# Design review: a minibinder against EpsK

The target was EpsK, from the Terrabacteria group.

Target sequence: MKKLSKYFEFATTLLKQTIQERKFRYKTTVLKYMYQPYKSSDRLLVVFSACTRAGIPARYNYMRTLKDIPVNKLFILDDFGEDRRGGYYLGAYPEFEMEQATKALIDSFLKRPEIKKVCFGGSSKGGWAALNFGVQYAGRGVGAEIIAGAPQFWLGRYLTAPANEMTLRGIENGRDRDEVVQALDAHLRDNIRTNADTTGQKVFIHYSTEEHTYTDHIRDLLELLHKERYTVVEDVQSYREHGDVSLYFPKFFTSSVDAILVK

Starting binder sequence: GFNLTEEDLALIALLARMIRDGADDEEIRRWIRRARSSPDLVRYLFEAYANTRDDNENARRFRSIVRRLERAVGR

Modelled complex:
Amino acid sequence: MKKLSKYFEFATTLLKQTIQERKFRYKTTVLKYMYQPYKSSDRLLVVFSACTRAGIPARYNYMRTLKDIPVNKLFILDDFGEDRRGGYYLGAYPEFEMEQATKALIDSFLKRPEIKKVCFGGSSKGGWAALNFGVQYAGRGVGAEIIAGAPQFWLGRYLTAPANEMTLRGIENGRDRDEVVQALDAHLRDNIRTNADTTGQKVFIHYSTEEHTYTDHIRDLLELLHKERYTVVEDVQSYREHGDVSLYFPKFFTSSVDAILVK
Amino acid sequence: GFNLTEEDLALIALLARMIRDGADDEEIRRWIRRARSSPDLVRYLFEAYANTRDDNENARRFRSIVRRLERAVGR
């Protein structure tokens, strides 16, 4: 009974989302996204998704959480790779064609005269993506700000864990793994450094000091953001499992969007 | 409500995949033969069809397949 009810929700939600889903074609990449306009707002929220469990293809995150927030919303799907669970919005090394496609899609929305301010948001993989793309828009005259929940930072070493083998193999694209891991570790760090001089950009960051992502990633990330003069707004929690981000981050996400884009 | 069976839910998921990835005429015909035998599934899909206003590629594919289903059930 619970199994069938859950399957009912999954199947019907999948159909509804698939009907609304749009495609953006860039070189060899087909990027999937959903756009929810809110005509009376000149604000855009760009939302990146977290990883799914093994065996479950990529899904949009936070659509229900953000349903009633009165801004335009762009949800970008990362279904790269054979298992369609994603490639951290980068795609295959060394071109990172999916990253190029993602920037091109975001640019296509920011060119619209009705959009004046943008915020980038997500958790885990989506938090890494919100940071990675969000810093690149700081100097673009669109007031870009970032909301990240429990993000990785050292992506290369993170993806060497056995659970991430399919993701890493997809990104490495048959190239030397040590070279790819080194490039992935540097990717976000270098983007943060490169864009620092043009901004006091606000980074709203949610994390728990009691789960491994803090020690392995976020402590170093926070140090870098402070060193590079970003304005950091922290929501610090104490949950003990990285997966618990899905229970705690939604409240911080919505309140931060309200502060950034609605007030 | 809708009283959808496990087979009906599998057909909904398969429809979503066909819309997202595309499907040739033979795959669509096979799907229709299965779907047309379930009145609850047909009613669910006709309601979804009536509520769809989007004009993107996937919405057009969805409407096209449901129109074919409608013809197959004897419209």

All structures and changes in binding described here were computed, and none was measured in the lab.

## 1. A10→D and N56→T

Binder A10, in helix 1, only grazed target Y7. Binder N56, in the loop before helix 4, hydrogen-bonded to the backbone of target I19 and E21 and lay against R22. Together, the mutations rendered the binder more potent in the prediction, and both were carried forward.

D10 formed a hydrogen bond with target Y7. T56 kept the backbone bond to I19 and traded the other for packing across Q20, E21 and R22. Nearby, binder D54 settled against target I19 and Q20, while binder N58 gained packing on T18 and lost its bond to the E21 backbone. A closer-fitting loop may have helped, but neither mutation could be credited alone.

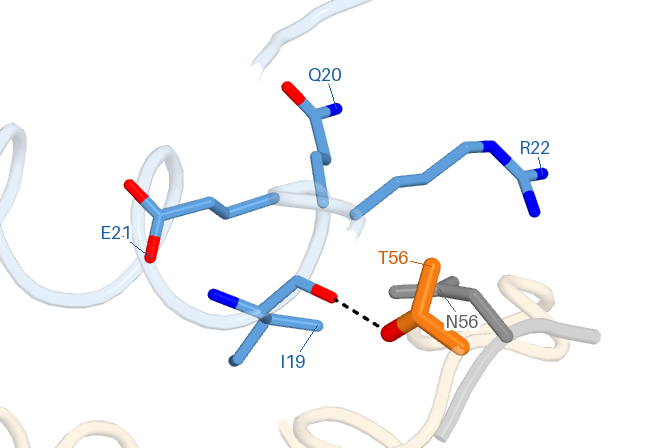
N56→T beside target I19, Q20, E21 and R22, with the old side chain gray, the new one orange and the target's residues blue. The close-ups each come from a single predicted structure, whose polar contacts are dashed; the discussion ignores those that don't recur across predictions.

## 2. D54→E

Binder D54, a loop residue, rested against target I19 and Q20. The predicted outcome of D54→E for engagement of the target was essentially no change, and D54 stayed.

The longer glutamate hydrogen-bonded to Q20 and still lay against it, but left I19. The gain and loss may have cancelled.

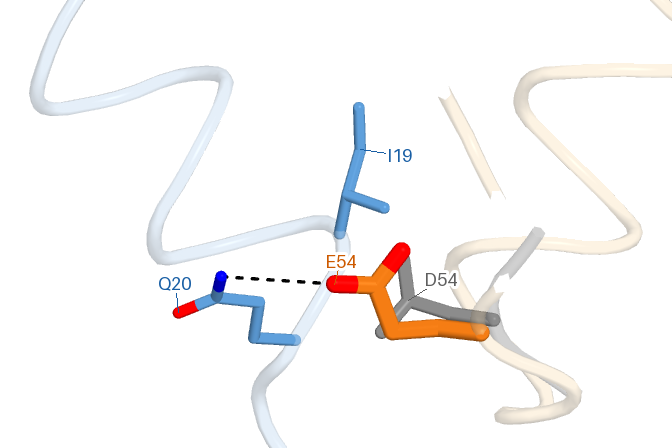
D54→E with target I19 and Q20.

## 3. D10→A and A13→V

In binder helix 1, D10 hydrogen-bonded to target Y7, and A13 brushed target Y7 and L14. The double variant was predicted to engage the target far less strongly than the running best did, and was dropped.

It could not be placed reliably on the target, so there were no contacts to explain the result. The starting design had docked with alanine at position 10, which cast some suspicion on valine, a β-branched residue that suits helices poorly. Its effect was not isolated.

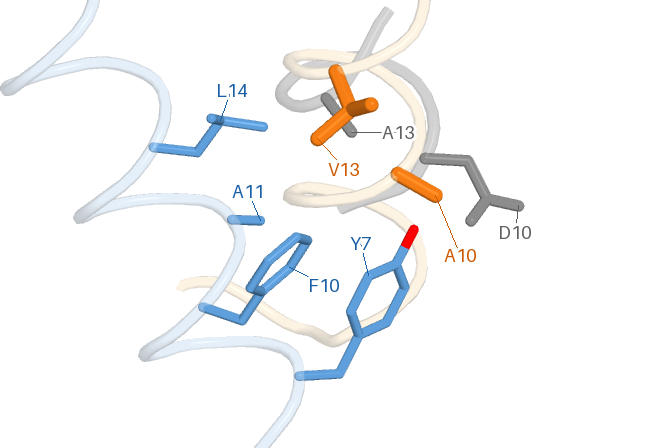
D10→A and A13→V laid onto the earlier design's pose, with target Y7, F10, A11 and L14.

## 4. D21→Y

Binder D21, in helix 1, made only glancing contact with target R84. For D21→Y, computed binding was higher, and this candidate became the running best.

The tyrosine packed against target K32 and R84 and hydrogen-bonded to D79, while binder R20 lost its contact with T18. Tyrosine probably suited this charged patch because its ring could lie along the long lysine and arginine side chains while its hydroxyl reached a carboxylate.

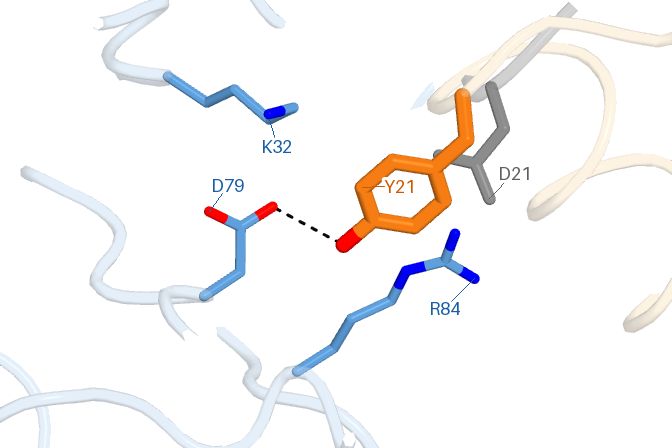
D21→Y with target K32, D79 and R84.

## 5. Y21→E and T52→V

Binder Y21 contacted target K32, D79 and R84, while binder T52, in a loop, scarcely reached target I19. With Y21→E and T52→V in place, predicted binding fell sharply, and neither was kept.

V52 packed against I19 and binder R20 returned to T18, but the new glutamate managed only a faint contact with R84. Losing the tyrosine was the likelier cause, since the earlier design with an acid here had also fared worse. A contribution from V52 remained possible.

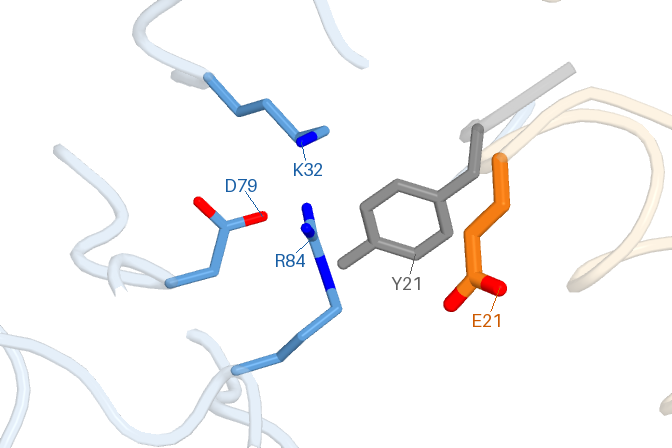
Y21→E with target K32, D79 and R84.

## 6. D10→E

Binder D10 held a hydrogen bond to target Y7. The predicted verdict on the D10→E candidate was an equivalent binder, so the running best stood.

E10 lay against the tyrosine without bonding to it. This suggested that the hydrogen bond was dispensable, at least when packing replaced it.

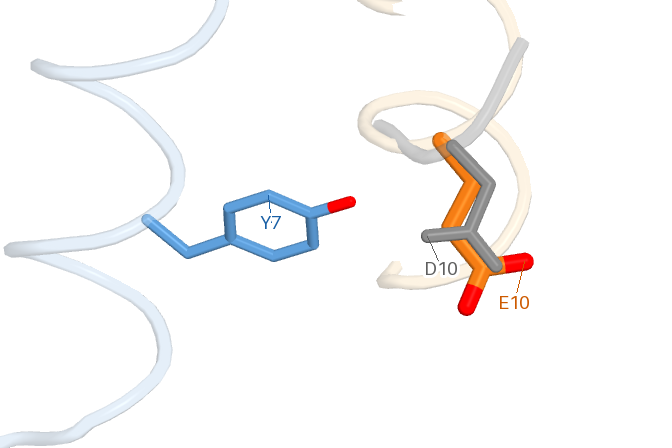
D10→E with target Y7.

## 7. L9→H and A13→F

Binder L9, in helix 1, nestled among target L4, Y7, F8 and A11, and binder A13 lightly touched Y7 and L14. The two mutations rendered the binder neither more nor less potent in the prediction, and were not adopted.

H9 lost target L4, kept the other neighbours and added a hydrogen bond to the F8 backbone. F13 spread over target Y7, F10, A11 and L14. The added contact brought no net benefit, though one mutation might have offset the other. The fit of phenylalanine also argued against simple bulk as the problem with V13 earlier.

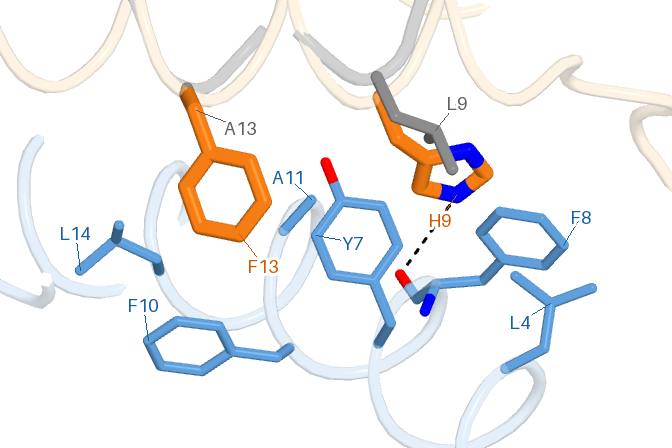
L9→H and A13→F with target L4, Y7, F8, F10, A11 and L14.

## 8. L15→I and L45→Q

Binder L15, in helix 1, packed against the target's own L15, which binder L45, in helix 3, only just reached. The computed outcome of this pair for engagement was a large loss, and the candidate was discarded.

No dependable bound arrangement emerged, so the cause was uncertain. Isoleucine's branching could have disturbed helix 1, or polar glutamine could have loosened hydrophobic packing within the binder.

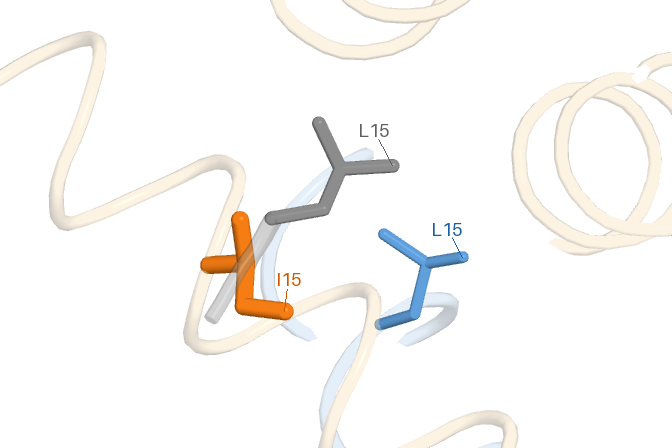
L15→I laid onto the earlier design's pose, with target L15.

## 9. R20→Y and E57→D

Binder R20, in helix 1, formed a salt bridge with target E21, lay against K32 and hydrogen-bonded to the A58 backbone. Binder E57, in helix 4, lay against target K23 and formed salt bridges with K23 and R25. This variant was modelled to engage the target much less strongly than the running best did, and was set aside.

Y20 packed on target T18 and K32 and hydrogen-bonded to K32, but the links to E21 and A58 disappeared. D57 held no lasting contact, perhaps being too short to reach the basic residues. Binder Y21 also lost K32 and D79. With two charged sites disrupted at once, the blame could not be divided.

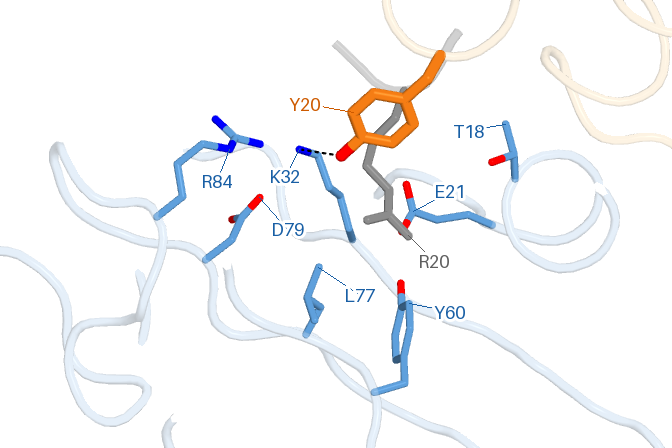
R20→Y with target T18, E21, K32, Y60, L77, D79 and R84.

## 10. D10→R and Y21→E

Binder D10 bonded to target Y7, and binder Y21 occupied the patch formed by target K32, D79 and R84. For this pair of mutations, predicted binding was much lower, and the running best was unchanged.

Neither new side chain maintained contact with the target. Binder E6 also left target Y7, while binder R20 regained T18. A second large drop involving Y21→E, with a different partner mutation, strengthened the case for the tyrosine, though R10 may have added to the damage.

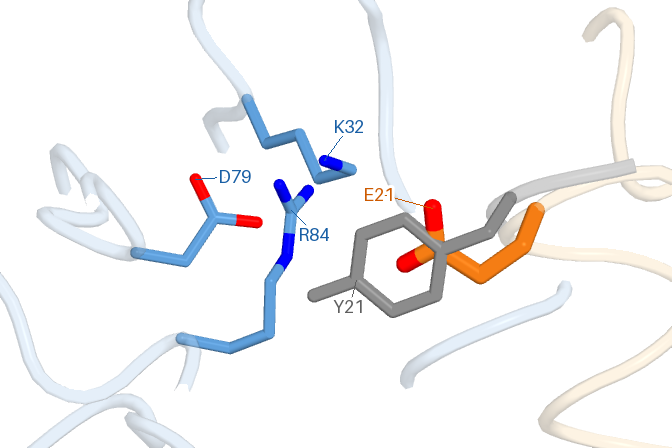
Y21→E with target K32, D79 and R84.

## 11. R20→Q and Y44→H

Binder R20 contacted target E21, K32 and A58, and binder Y44, in helix 3, rested on target T12. With R20→Q and Y44→H in place, computed binding fell, and both were rejected.

Q20 packed on target T18 and K32 and hydrogen-bonded to E21, but lacked the charge for a salt bridge and lost A58. The smaller H44 hardly reached T12. Either change could have mattered. Binder Y21 kept its contacts, which may have limited the loss.

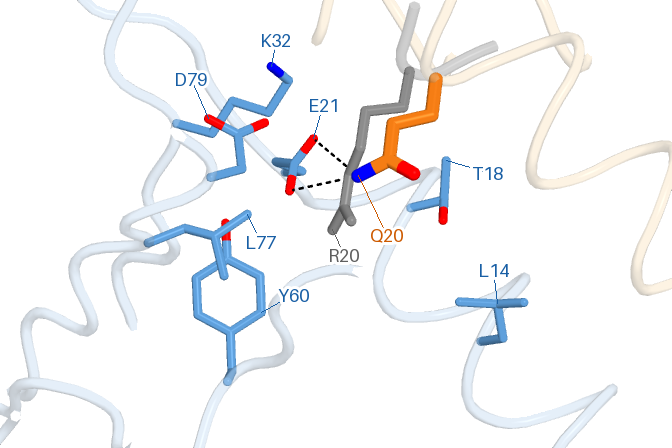
R20→Q with target L14, T18, E21, K32, Y60, L77 and D79.

## 12. R20→Q and Y21→R

Binder R20 and Y21 both leaned on target K32, with R20 also reaching E21 and A58, and Y21 reaching D79 and R84. The predicted verdict on replacing both was a severely impaired binder, which went no further.

This time Q20 touched only target T18, through packing and a hydrogen bond, and R21 found no stable partner. Binder D10 gained some packing on target Y7. Arginine, like the acids before it, appeared unable to stand in for the tyrosine, and the positive charges of K32 and R84 may have repelled it.

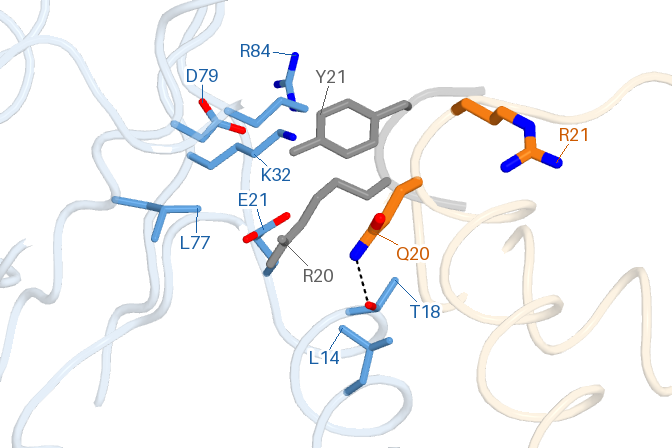
R20→Q and Y21→R with target L14, T18, E21, K32, L77, D79 and R84.

## 13. R20→W

Binder R20, with its links to target E21, K32 and the A58 backbone, was changed alone. R20→W rendered the binder far less potent in the prediction, so arginine was retained.

The tryptophan merely skimmed target T18, and binder Y21 lost its hold on K32, D79 and R84. The bulky, uncharged ring could not replace the salt bridge, and the effect on Y21 suggested that the arginine also helped seat its neighbour.

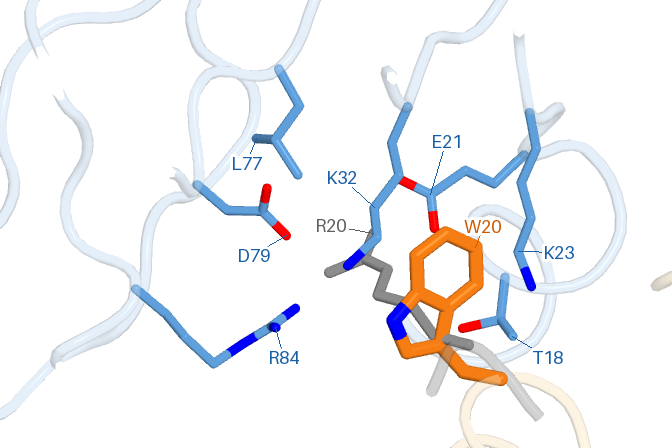
R20→W with target T18, E21, K23, K32, L77, D79 and R84.

## 14. I12→L

Binder I12, in helix 1, sat against target A11 and L15. The modelled outcome of I12→L for engagement was no appreciable change, and I12 remained.

Leucine kept the contact with A11 but not with L15. The site seemed to accept either hydrophobic shape, perhaps because binder L15, A16 and F62 also covered target L15.

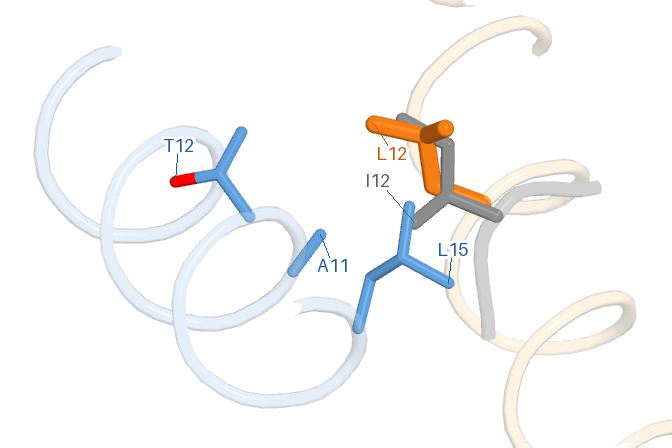
I12→L with target A11, T12 and L15.

## 15. R20→E

Binder R20 paired with target E21 while touching K32 and the A58 backbone. The charge-reversed R20→E variant was predicted to engage the target far less strongly than the running best did, and was not kept.

The new glutamate formed a salt bridge with target K32 but sat close to the like charge of target E21. Binder Y21 lost K32 and D79. Repulsion and the disturbed tyrosine probably outweighed the new ion pair.

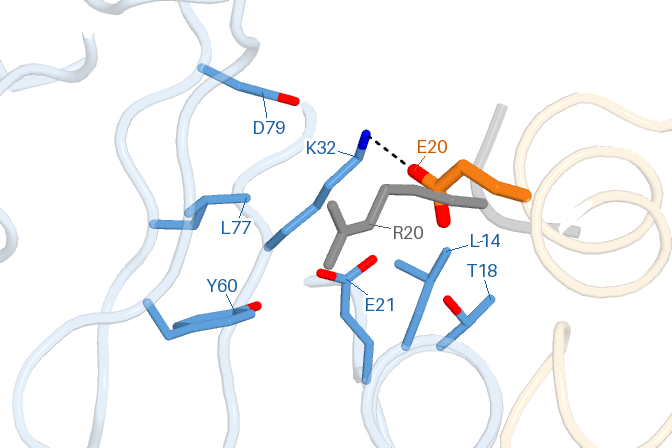
R20→E with target L14, T18, E21, K32, Y60, L77 and D79.

## 16. E6→S

Binder E6, near the start of helix 1, lay against target Y7. For E6→S, predicted binding was steady, and the running best was retained.

The short serine only brushed target L4 and Y7, suggesting that the glutamate's packing had contributed little.

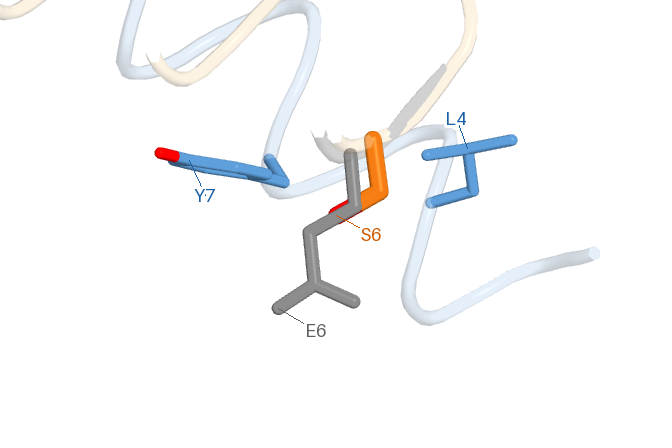
E6→S with target L4 and Y7.

## The final design

The best design was candidate 4, carrying A10→D, D21→Y and N56→T. Its modelled interface was confident, and it was predicted to bind far better than the starting design.

Final binder sequence: GFNLTEEDLDLIALLARMIRYGADDEEIRRWIRRARSSPDLVRYLFEAYANTRDDTENARRFRSIVRRLERAVGR

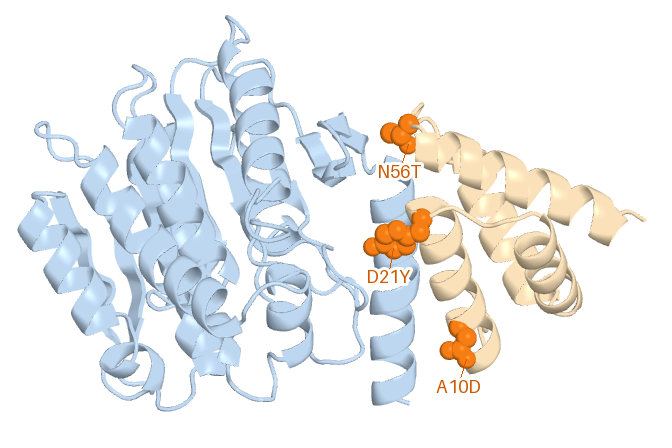
The whole final complex, with the target pale blue, the binder pale orange and the side chains that differ from the start as orange spheres.

## What the predictions favor against EpsK

The clearest preferences lay at binder positions 20 and 21. The predictions favored arginine at 20, reaching target E21 and the A58 backbone, beside tyrosine at 21, packing on target K32 and R84 and bonding to D79. Every candidate that replaced either fared worse. Aromatic, neutral or acidic replacements at 20 and charged residues at 21 looked best avoided, even where they offered new contacts.

Along the target helix from Y7 to I19, the modelled interface was largely hydrophobic, formed by binder L4, L9, I12, L15, A16, I19, Y44 and F62. Several of these were never varied. Further along, the favored design set binder T56 and N58 against the target backbone and used the long acidic side chain of E57 to reach target K23 and R25. E57→D, Y44→H, L15→I, L45→Q and A13→V warranted caution, although each was seen only alongside another mutation.

The predictions allowed serine at binder position 6, glutamate at 10 or 54, leucine at 12, and H9 together with F13, but none of these offered a gain.